# A minibinder for the ADP-ribose pyrophosphatase YjhB

The starting design is a 69-residue helical minibinder set against YjhB, a NUDIX-family ADP-ribose pyrophosphatase from Actinomycetes.

Target sequence: MPTPDFIRRLRAHIGQDLLWLIGVTAVVVDAERRVLLHRRADDGAWSTPGGIVEPGEQPAAALVREVEEETGVLVVCERIGGVSSEEPFTYANGDRVQFMDIAFRCRPVGGEARVDGDESLDVGWFPLDGLPPLSGTVLRRIRCAFAEGAAWFAAPDADPAPRAVPEAAPAPAPPVARPGGSGG

Starting binder sequence: SSEASERQKEDFKFLFNADLRNRRAAGEVLTREKMRKIGAKSFEEMGLDPDDEEIREMLEQMIDEWLSQ

Predicted starting complex, target first:
């Protein structure tokens, strides 16, 4: 999908200067303990679905909306798995961003995983012993979602987390993708 | 001391092996010392104490299994 309107309005004032945003990410785990992943068209990487929290929106509401838009799956949030800041990065168009990420453990309650054919190449459910290649940040989110107890957070002296995008494929402009999935 | 459930231990093993596979594919050299650091951080992210003796023994066994492949 296109860049959110509030970001375009901000960019009109700040140009390409660093913009700090709130991201939400879902670790959706089904009854068979498989994890929902989508493959992004922009870099070909598998990742957990998620997106940007918009003004006036609660983080859990943004998450449910983004997961449905990206994968077709309807979810409920069960708990926060972890909170972290990610390294700033520069999109191909020169825009600079940095995300604070709130990762949620979720379960599916309806819908069906689908490839939308826009910015997603594939969507699927993966058991932990059959995960595709995932970035270290995505693996941390999955670990945190499978932990018991309180949400994880980085130690005060830790560096910001690496971006969830694999190093081998630089990220293009902010995703406008609808998540895709095999028909189902 | 903390105790991980059998399910948590299995989850950890799968995720640790996935992490190591990704790092090897990216060209990292995985020494025992490096794998210990990776594992310790991963235990903390799952809410487990990396200094717990049972946890340390489990990590060493998992590293041994990786190196024997």
């Amino acid at each position: 999908m296109p860049t959110p309107d509030f970001i375009r309005r901000l960019r009109a004032h700040i140009g390409q200067d660093l913009l700090w945003l709130i991201g939400v990410t879902a670790v959706v785990v089904d009854a068979e303990r498989r994890v929902l992943l989508h493959r992004r068209a922009d870099d070909g990487a598998w990742s957990t679905p998620g997106g940007i929290v918009e003004p006036g929106e609660q983080p859990a509401a943004a998450l449910v909306r983004e997961v449905e838009e990206e994968t077709g799956v309807l979810v409920v949030c069960e708990r926060i798995g972890g909170v972290s800041s990610e390294e700033p990065f520069t999109y191909a168009n020169g825009d600079r961003v940095q995300f604070m990420d709130i990762a949620f453990r979720c379960r599916p309650v309806g819908g069906e995983a689908r490839v939308d054919g826009d910015e997603s190449l594939d969507v699927g459910w993966f058991p932990l012993d059959g995960l595709p290649p995932l970035s270290g940040t995505v693996l941390r989110r999955i670990r945190c979602a499978f932990a018991e107890g309180a949400a994880w957070f980085a130690a005060p002296d830790a560096d910001p987390a690496p971006r969830a995008v694999p190093e081998a494929a630089p990220a293009p402009a902010p995703p406008v993708a609808r998540p895709g999935g095999s028909g189902g | 001391s903390s105790e991980a459930s059998e399910r948590q231990k299995e989850d950890f093993k799968f995720l640790f092996n996935a992490d190591l596979r990704n790092r090897r594919a990216a060209g990292e050299v995985l020494t025992r010392e490096k794998m210990r650091k990776i594992g310790a951080k991963s235990f903390e992210e799952m809410g487990l104490d990396p200094d717990d003796e049972e946890i340390r023994e489990m990590l060493e066994q998992m590293i041994d299994e990786w190196l024997s492949q």

The binder's first helix lies along the target from Arg33 and Glu148, past Leu128 and Ile142, to Pro133 and Leu134. Its second helix meets the target's Arg140, Arg143, Phe146 and Trp152. The target's Arg143 forms salt bridges with both helices, through the binder's Asp19 and Glu45.

All structures and outcomes here are computed predictions, and none has been checked by experiment. Each trial makes substitutions in the binder and is compared with the running best, which at first is the starting design.

## Glu45 to Asp and Met46 to Leu

In the second helix, Glu45 pairs with the target's Arg143 and rests on Arg140 and Trp152, while Met46 touches Arg143 and Phe146. What happens with the shorter Asp and Leu?

The pair is computed to be unfavorable. Asp45 keeps the salt bridge and adds a hydrogen bond to Trp152, but Leu46 misses Phe146, and the binder's Asp19 loses its bridge to Arg143. Shorter reach may be the cause.

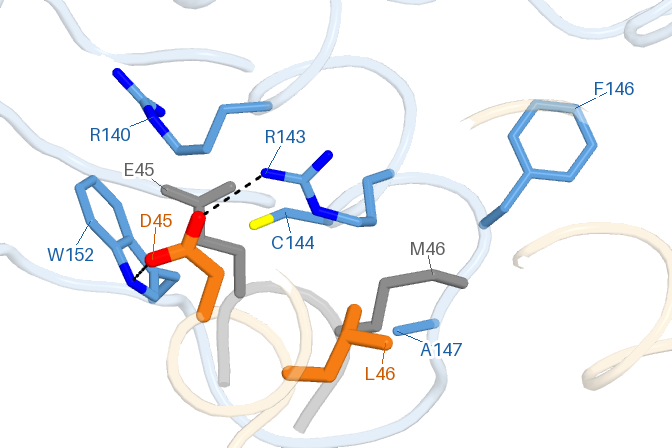
Glu45 to Asp and Met46 to Leu near the target's Arg143, Phe146 and Trp152, with old side chains gray, new ones orange and target residues blue. Dashes in these pictures mark polar contacts in a single prediction; only those that persist from model to model count as bonds in the text.

## Asp11 to Arg and Phe14 to Glu

In the first helix, Asp11 bridges to the target's Arg33 and touches Leu128, and Phe14 lies on Leu128 and Asp129. How do Arg and Glu fare there?

They are computed to be strongly unfavorable, and no reliable bound arrangement emerges. Repulsion is plausible at both sites, since Arg11 would face Arg33 and Glu14 would face Asp129.

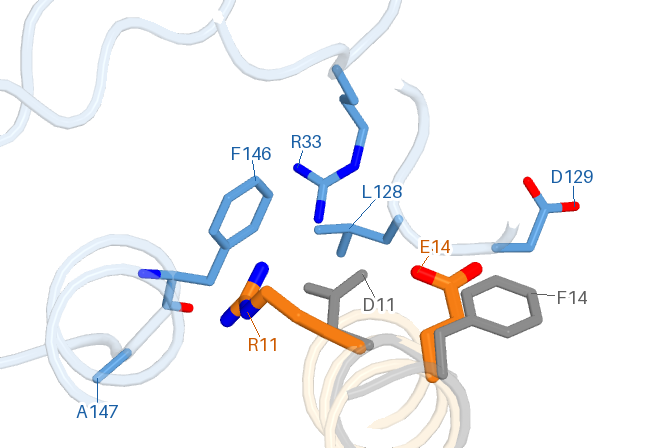
Asp11 to Arg and Phe14 to Glu, overlaid on the starting pose beside the target's Arg33, Leu128 and Asp129.

## Arg7 to Glu and Leu15 to Phe

First-helix Arg7 sits against the target's like-charged Arg33, and Leu15 nestles among Leu128, Ile142 and Arg143. What follows from reversing the charge and enlarging the leucine?

The result is computed to be unfavorable. Glu7 gains a salt bridge to Arg33 and Phe15 extends to Leu131, Leu139 and Phe146, but the binder's Met46 loses Phe146. The ring may crowd out its neighbor, so added contacts need not mean a better fit.

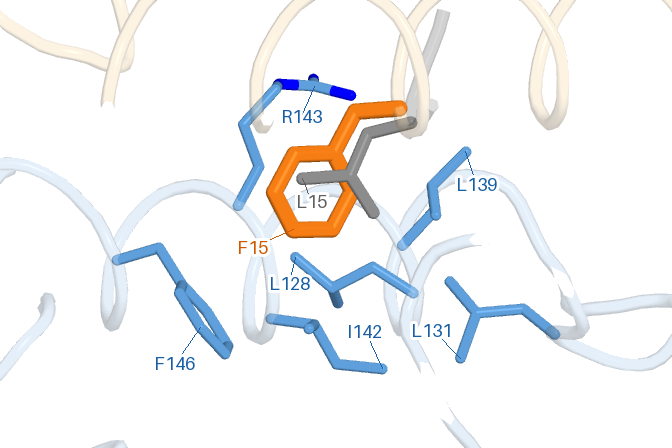
Leu15 to Phe among the target's Leu128, Ile142, Arg143 and Phe146.

## Asp19 to Tyr and Glu45 to Met

Both acids pair with the target's Arg143, and Asp19 also touches Leu139. What if both become uncharged?

This is computed to be highly unfavorable, leaving the binder without a dependable placement. Arg143 would lose its acidic partners, a likely cost, though the bulk of Tyr19 could also matter.

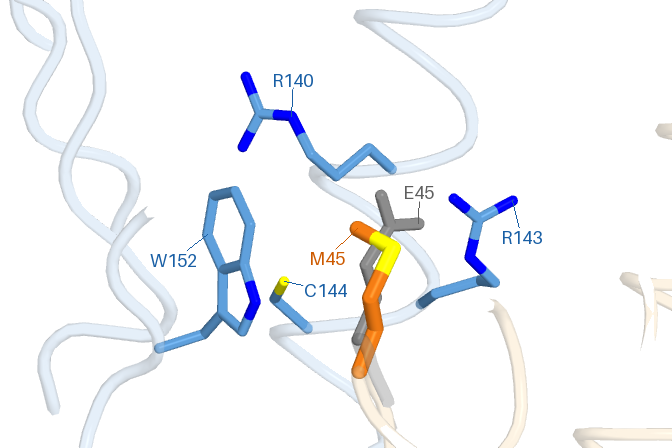
Glu45 to Met near the target's Arg140, Arg143 and Trp152.

## Lys41 to Glu and Leu48 to Ile

Neither Lys41, in the second helix, nor Leu48, in a loop, touches the target consistently. Does changing them matter?

The change is computed to be favorable, and both substitutions enter the running best. The new residues also lack lasting target contacts, so contacts do not explain the gain. A more acidic second helix might suit the target's Arg140 and Arg143 from a distance.

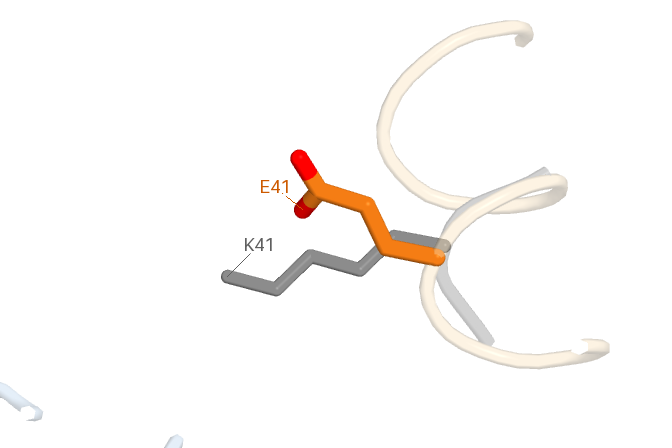
Lys41 to Glu, with no target residue close enough to draw.

## Phe14 to Tyr and Met46 to Tyr

Phe14 covers the target's Leu128 and Asp129, and Met46 meets Arg143 and Phe146. How does tyrosine do in both places?

It is computed to be very unfavorable. Each tyrosine keeps the old partners, while a hydrogen bond from the binder's Ser5 to the target's Glu148 disappears. That hardly explains so large a drop; the added bulk or hydroxyl groups may fit poorly.

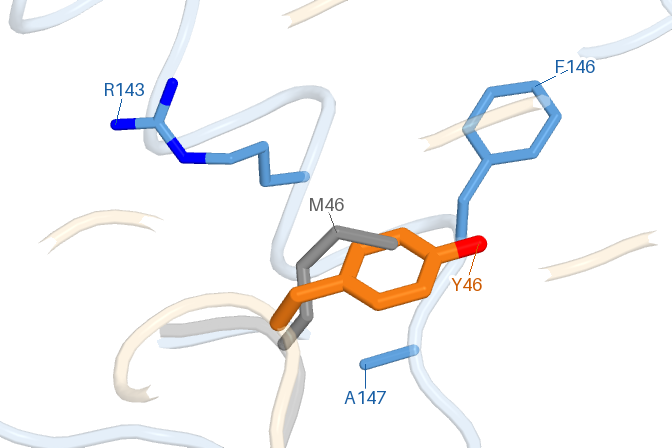
Met46 to Tyr beside the target's Arg143, Phe146 and Ala147.

## Gln8 to Lys and Ser42 to Val

First-helix Gln8 leans on the target's Glu148, and second-helix Ser42 on Arg143. What do a positive charge and a branched side chain bring?

Together they are computed to be unfavorable. Lys8 makes no steady contact despite the nearby acid, and Val42 stays on Arg143. The binder's Glu45 gains Cys144, but Ser5 loses Glu148 and Met46 loses Phe146, suggesting a shift in how the binder sits.

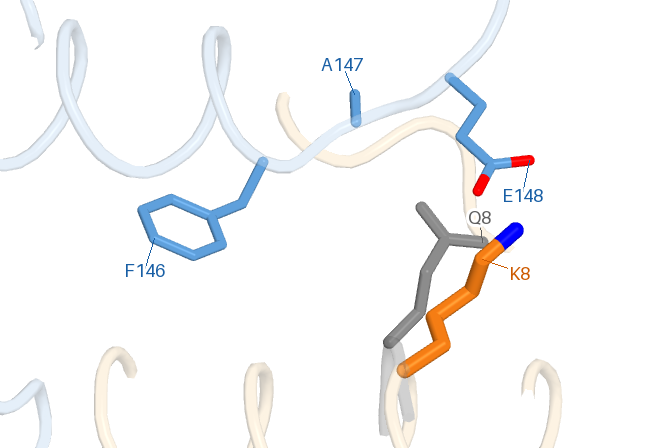
Gln8 to Lys near the target's Phe146, Ala147 and Glu148.

## Phe14 to Leu and Asn22 to Ser

Phe14 rests on the target's Leu128 and Asp129. Farther along the first helix, Asn22 touches Pro133 and hydrogen-bonds to the Leu134 backbone. What comes of shrinking both?

The smaller pair is computed to be favorable and is carried into the running best. Both keep their predecessors' contacts, while the binder's Ala18 now reaches Leu131 and Met46 adds Ala147. The binder may settle closer, though neither substitution can be credited alone.

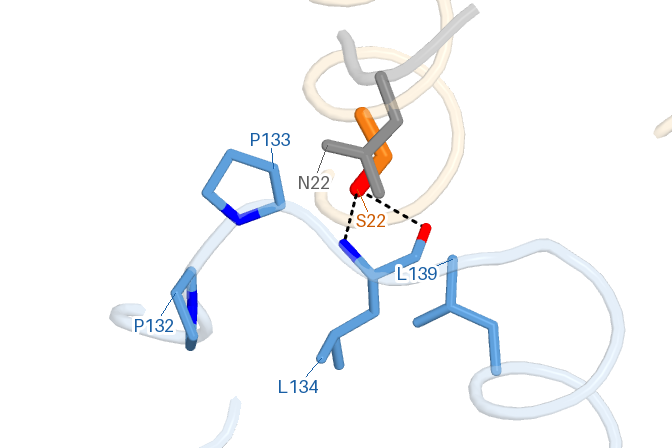
Asn22 to Ser beside the target's Pro133 and Leu134.

## Lys37 to Gly and Ser42 to Ala

In the second helix, Lys37 has no regular target partner and Ser42 touches Arg143. What is the effect of trimming them?

The effect is computed to be about neutral, so neither is kept. Ala42 still touches Arg143 and Gly37 stays clear of the target, which suggests the serine hydroxyl is dispensable.

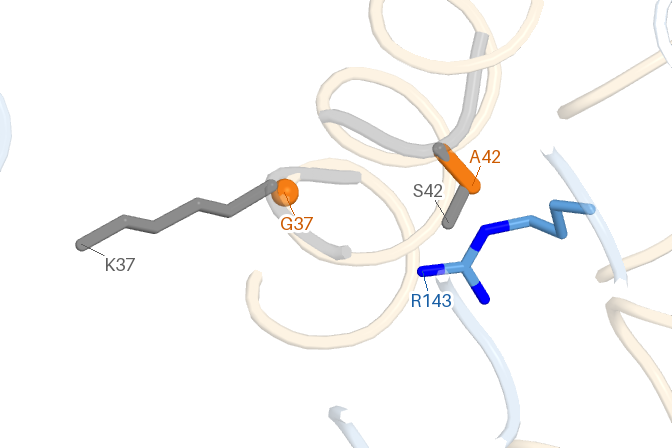
Ser42 to Ala and Lys37 to Gly, with the target's Arg143.

## Val29 to Pro and Ser42 to Ala

Val29 lies in a loop without steady target contact, and Ser42 adjoins the target's Arg143. How does a loop proline combine with the alanine?

Essentially no change is computed, and the running best stands. Pro29 stays off the target and Ala42 retains Arg143, so a small side chain seems sufficient at position 42.

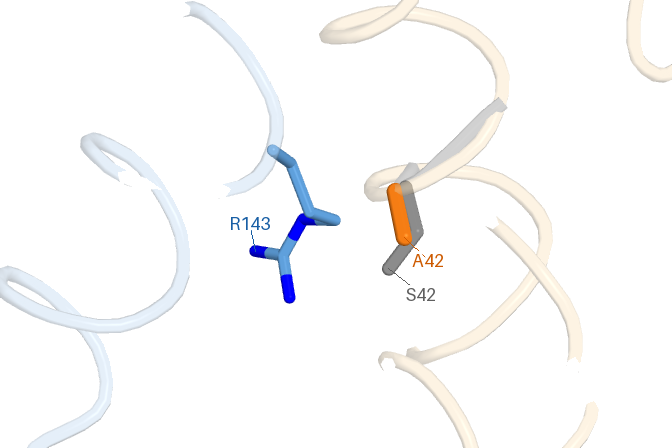
Ser42 to Ala beside the target's Arg143.

## Leu14 to Met and Leu15 to Glu

Both leucines touch the target's Leu128. Leu14 also meets Asp129, and Leu15 meets Ile142 and Arg143. What happens with a flexible methionine and an acid?

The combination is computed to be sharply unfavorable. Met14 keeps the same partners, but Glu15 loses Ile142 and forms no salt bridge with Arg143, and the binder's Met46 leaves Phe146. An unpaired charge in a hydrophobic patch is the likelier culprit.

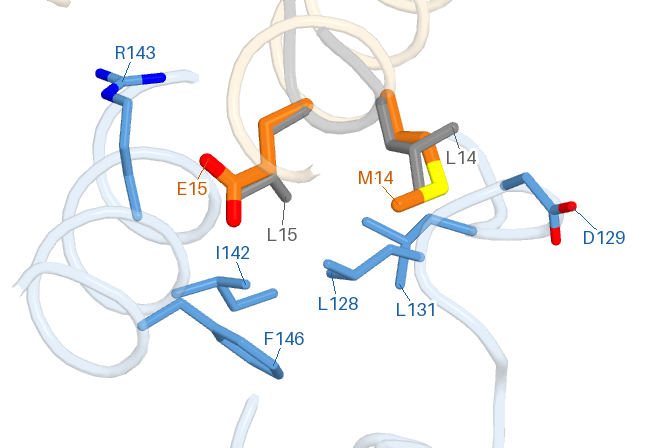
Leu15 to Glu and Leu14 to Met near the target's Leu128, Asp129, Ile142 and Arg143.

## Met35 to Gln and Met46 to Leu

Second-helix Met35 makes no steady target contact, whereas Met46 spans Arg143, Phe146 and Ala147. How does replacing both turn out?

It is computed to be unfavorable. Gln35 remains off the target, and Leu46 again misses Phe146, probably for want of methionine's length. An effect of Gln35 on the binder's own fold cannot be excluded.

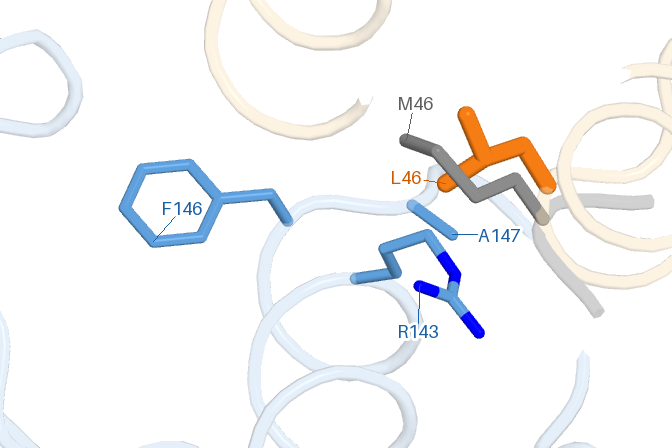
Met46 to Leu beside the target's Arg143, Phe146 and Ala147.

## Leu14 to Trp and Ala18 to Tyr

Leu14 contacts the target's Leu128 and Asp129, and Ala18, a turn along the helix, touches Leu131. What do large aromatics do here?

They are computed to be heavily unfavorable. Tyr18 adds Pro132 and Leu139, with hydrogen bonds to the backbone of Pro132 and Leu134, and the second helix gains contacts with Arg143. However, the binder's Trp14 and Leu15 both lose Leu128, and Ser22 loses Pro133 and Leu134. The rings probably prop the first helix away.

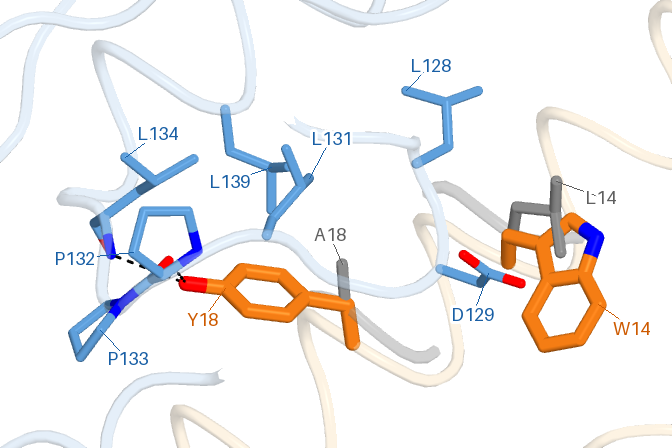
Ala18 to Tyr and Leu14 to Trp along the target's Leu128, Leu131, Pro132 and Leu134.

## Gln8 to Val and Glu45 to Lys

Gln8 touches the target's Glu148, and Glu45 bridges to Arg143 beside Arg140 and Trp152. What about a valine and a charge reversal?

The outcome is computed to be unfavorable. Val8 keeps Glu148, while Lys45 touches Arg140, Cys144 and Trp152 without the salt bridge. The binder's Met46 loses Ala147, and new contacts from Asp19, Ala25 and Ser42 do not compensate. Lysine is likely repelled by the target's arginines.

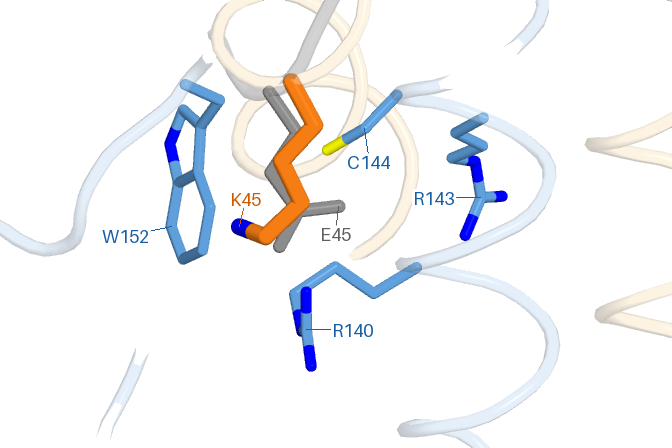
Glu45 to Lys near the target's Arg140, Arg143, Cys144 and Trp152.

## Arg21 to Met and Ala25 to Val

In the first helix, Arg21 only grazes the target's Leu128, Asp129 and Leu131, and Ala25 just brushes Pro133. Do more hydrophobic residues make a difference?

The pair is computed to be roughly neutral and is not retained. Val25 settles on Pro133, while Met21 finds no lasting partner. These edge positions may contribute little, or their effects may cancel.

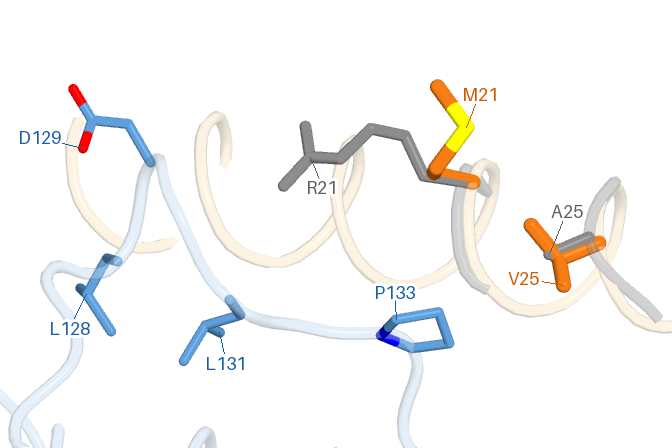
Arg21 to Met and Ala25 to Val near the target's Leu128, Asp129, Leu131 and Pro133.

## Arg7 to Gln and Leu15 to Glu

Arg7 abuts the target's Arg33, and Leu15 sits among Leu128, Ile142 and Arg143. How does the acid fare when Arg7 also becomes neutral?

A strongly unfavorable result is computed. Gln7 touches Arg33 without the like-charge clash, but Glu15 again loses Ile142. The binder's Met46 loses Phe146, and Gln8 loses Glu148. The repeated pattern points to Glu15 as the main cause.

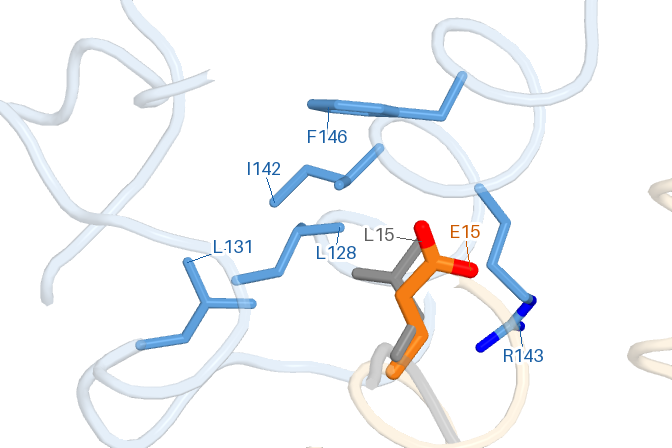
Leu15 to Glu among the target's Leu128, Ile142, Arg143 and Phe146.

## Arg21 to Met and Glu45 to Gln

Arg21 skims the target around Asp129, and Glu45 forms its salt bridge with Arg143. What if both lose their charge?

The change is computed to be close to neutral and is not adopted. Met21 makes no steady contact. Gln45 keeps Arg140 and Trp152 and hydrogen-bonds to Arg143, as the binder's Ser42 now does, while Met46 loses Ala147. Hydrogen bonds can apparently replace this salt bridge while Asp19 remains.

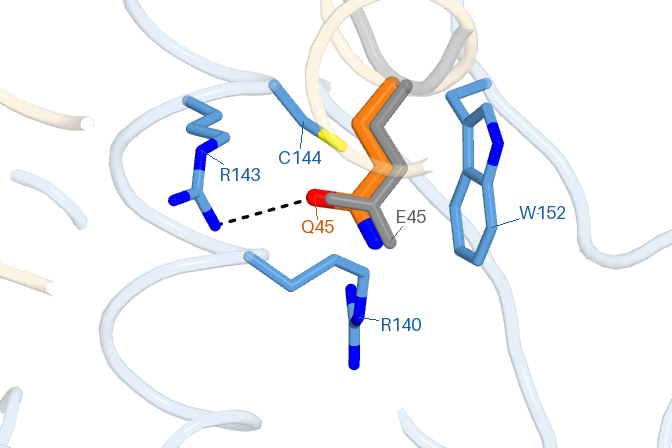
Glu45 to Gln beside the target's Arg140, Arg143 and Trp152.

## The final design and what the target wants

The overall best carries Phe14 to Leu, Asn22 to Ser, Lys41 to Glu and Leu48 to Ile. It is computed to be favorable relative to the start, with a confidently predicted interface.

Final binder sequence: SSEASERQKEDFKLLFNADLRSRRAAGEVLTREKMRKIGAESFEEMGIDPDDEEIREMLEQMIDEWLSQ

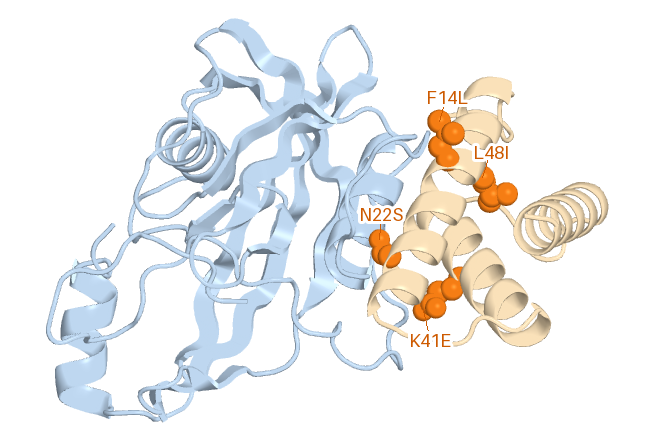
The final complex, with the target pale blue, the binder pale orange and side chains that differ from the start as orange spheres.

Because substitutions came in pairs, advice on single positions is inferred. Along the target's Leu128, Leu131 and Ile142, the predictions favor modest hydrophobic side chains: leucine at binder positions 14 and 15, and alanine at 18. Serine at 22 is enough to hydrogen-bond to the target's Leu134 backbone. Methionine at 46 reaches the target's Phe146, a contact lost only in unfavorable designs.

At the target's arginines, the predictions favor Asp11 facing Arg33, and Asp19 with glutamate or glutamine at 45 facing Arg143. Binder position 42 suits serine or alanine, and 21 and 25 appear tolerant.

The predictions argue against a charge at binder position 15, like charges opposite the target at 11, 14 or 45, and removing both acids from the target's Arg143. They also disfavor leucine at 46 and new aromatic bulk at 14, 15, 18 or 46, even when it adds contacts.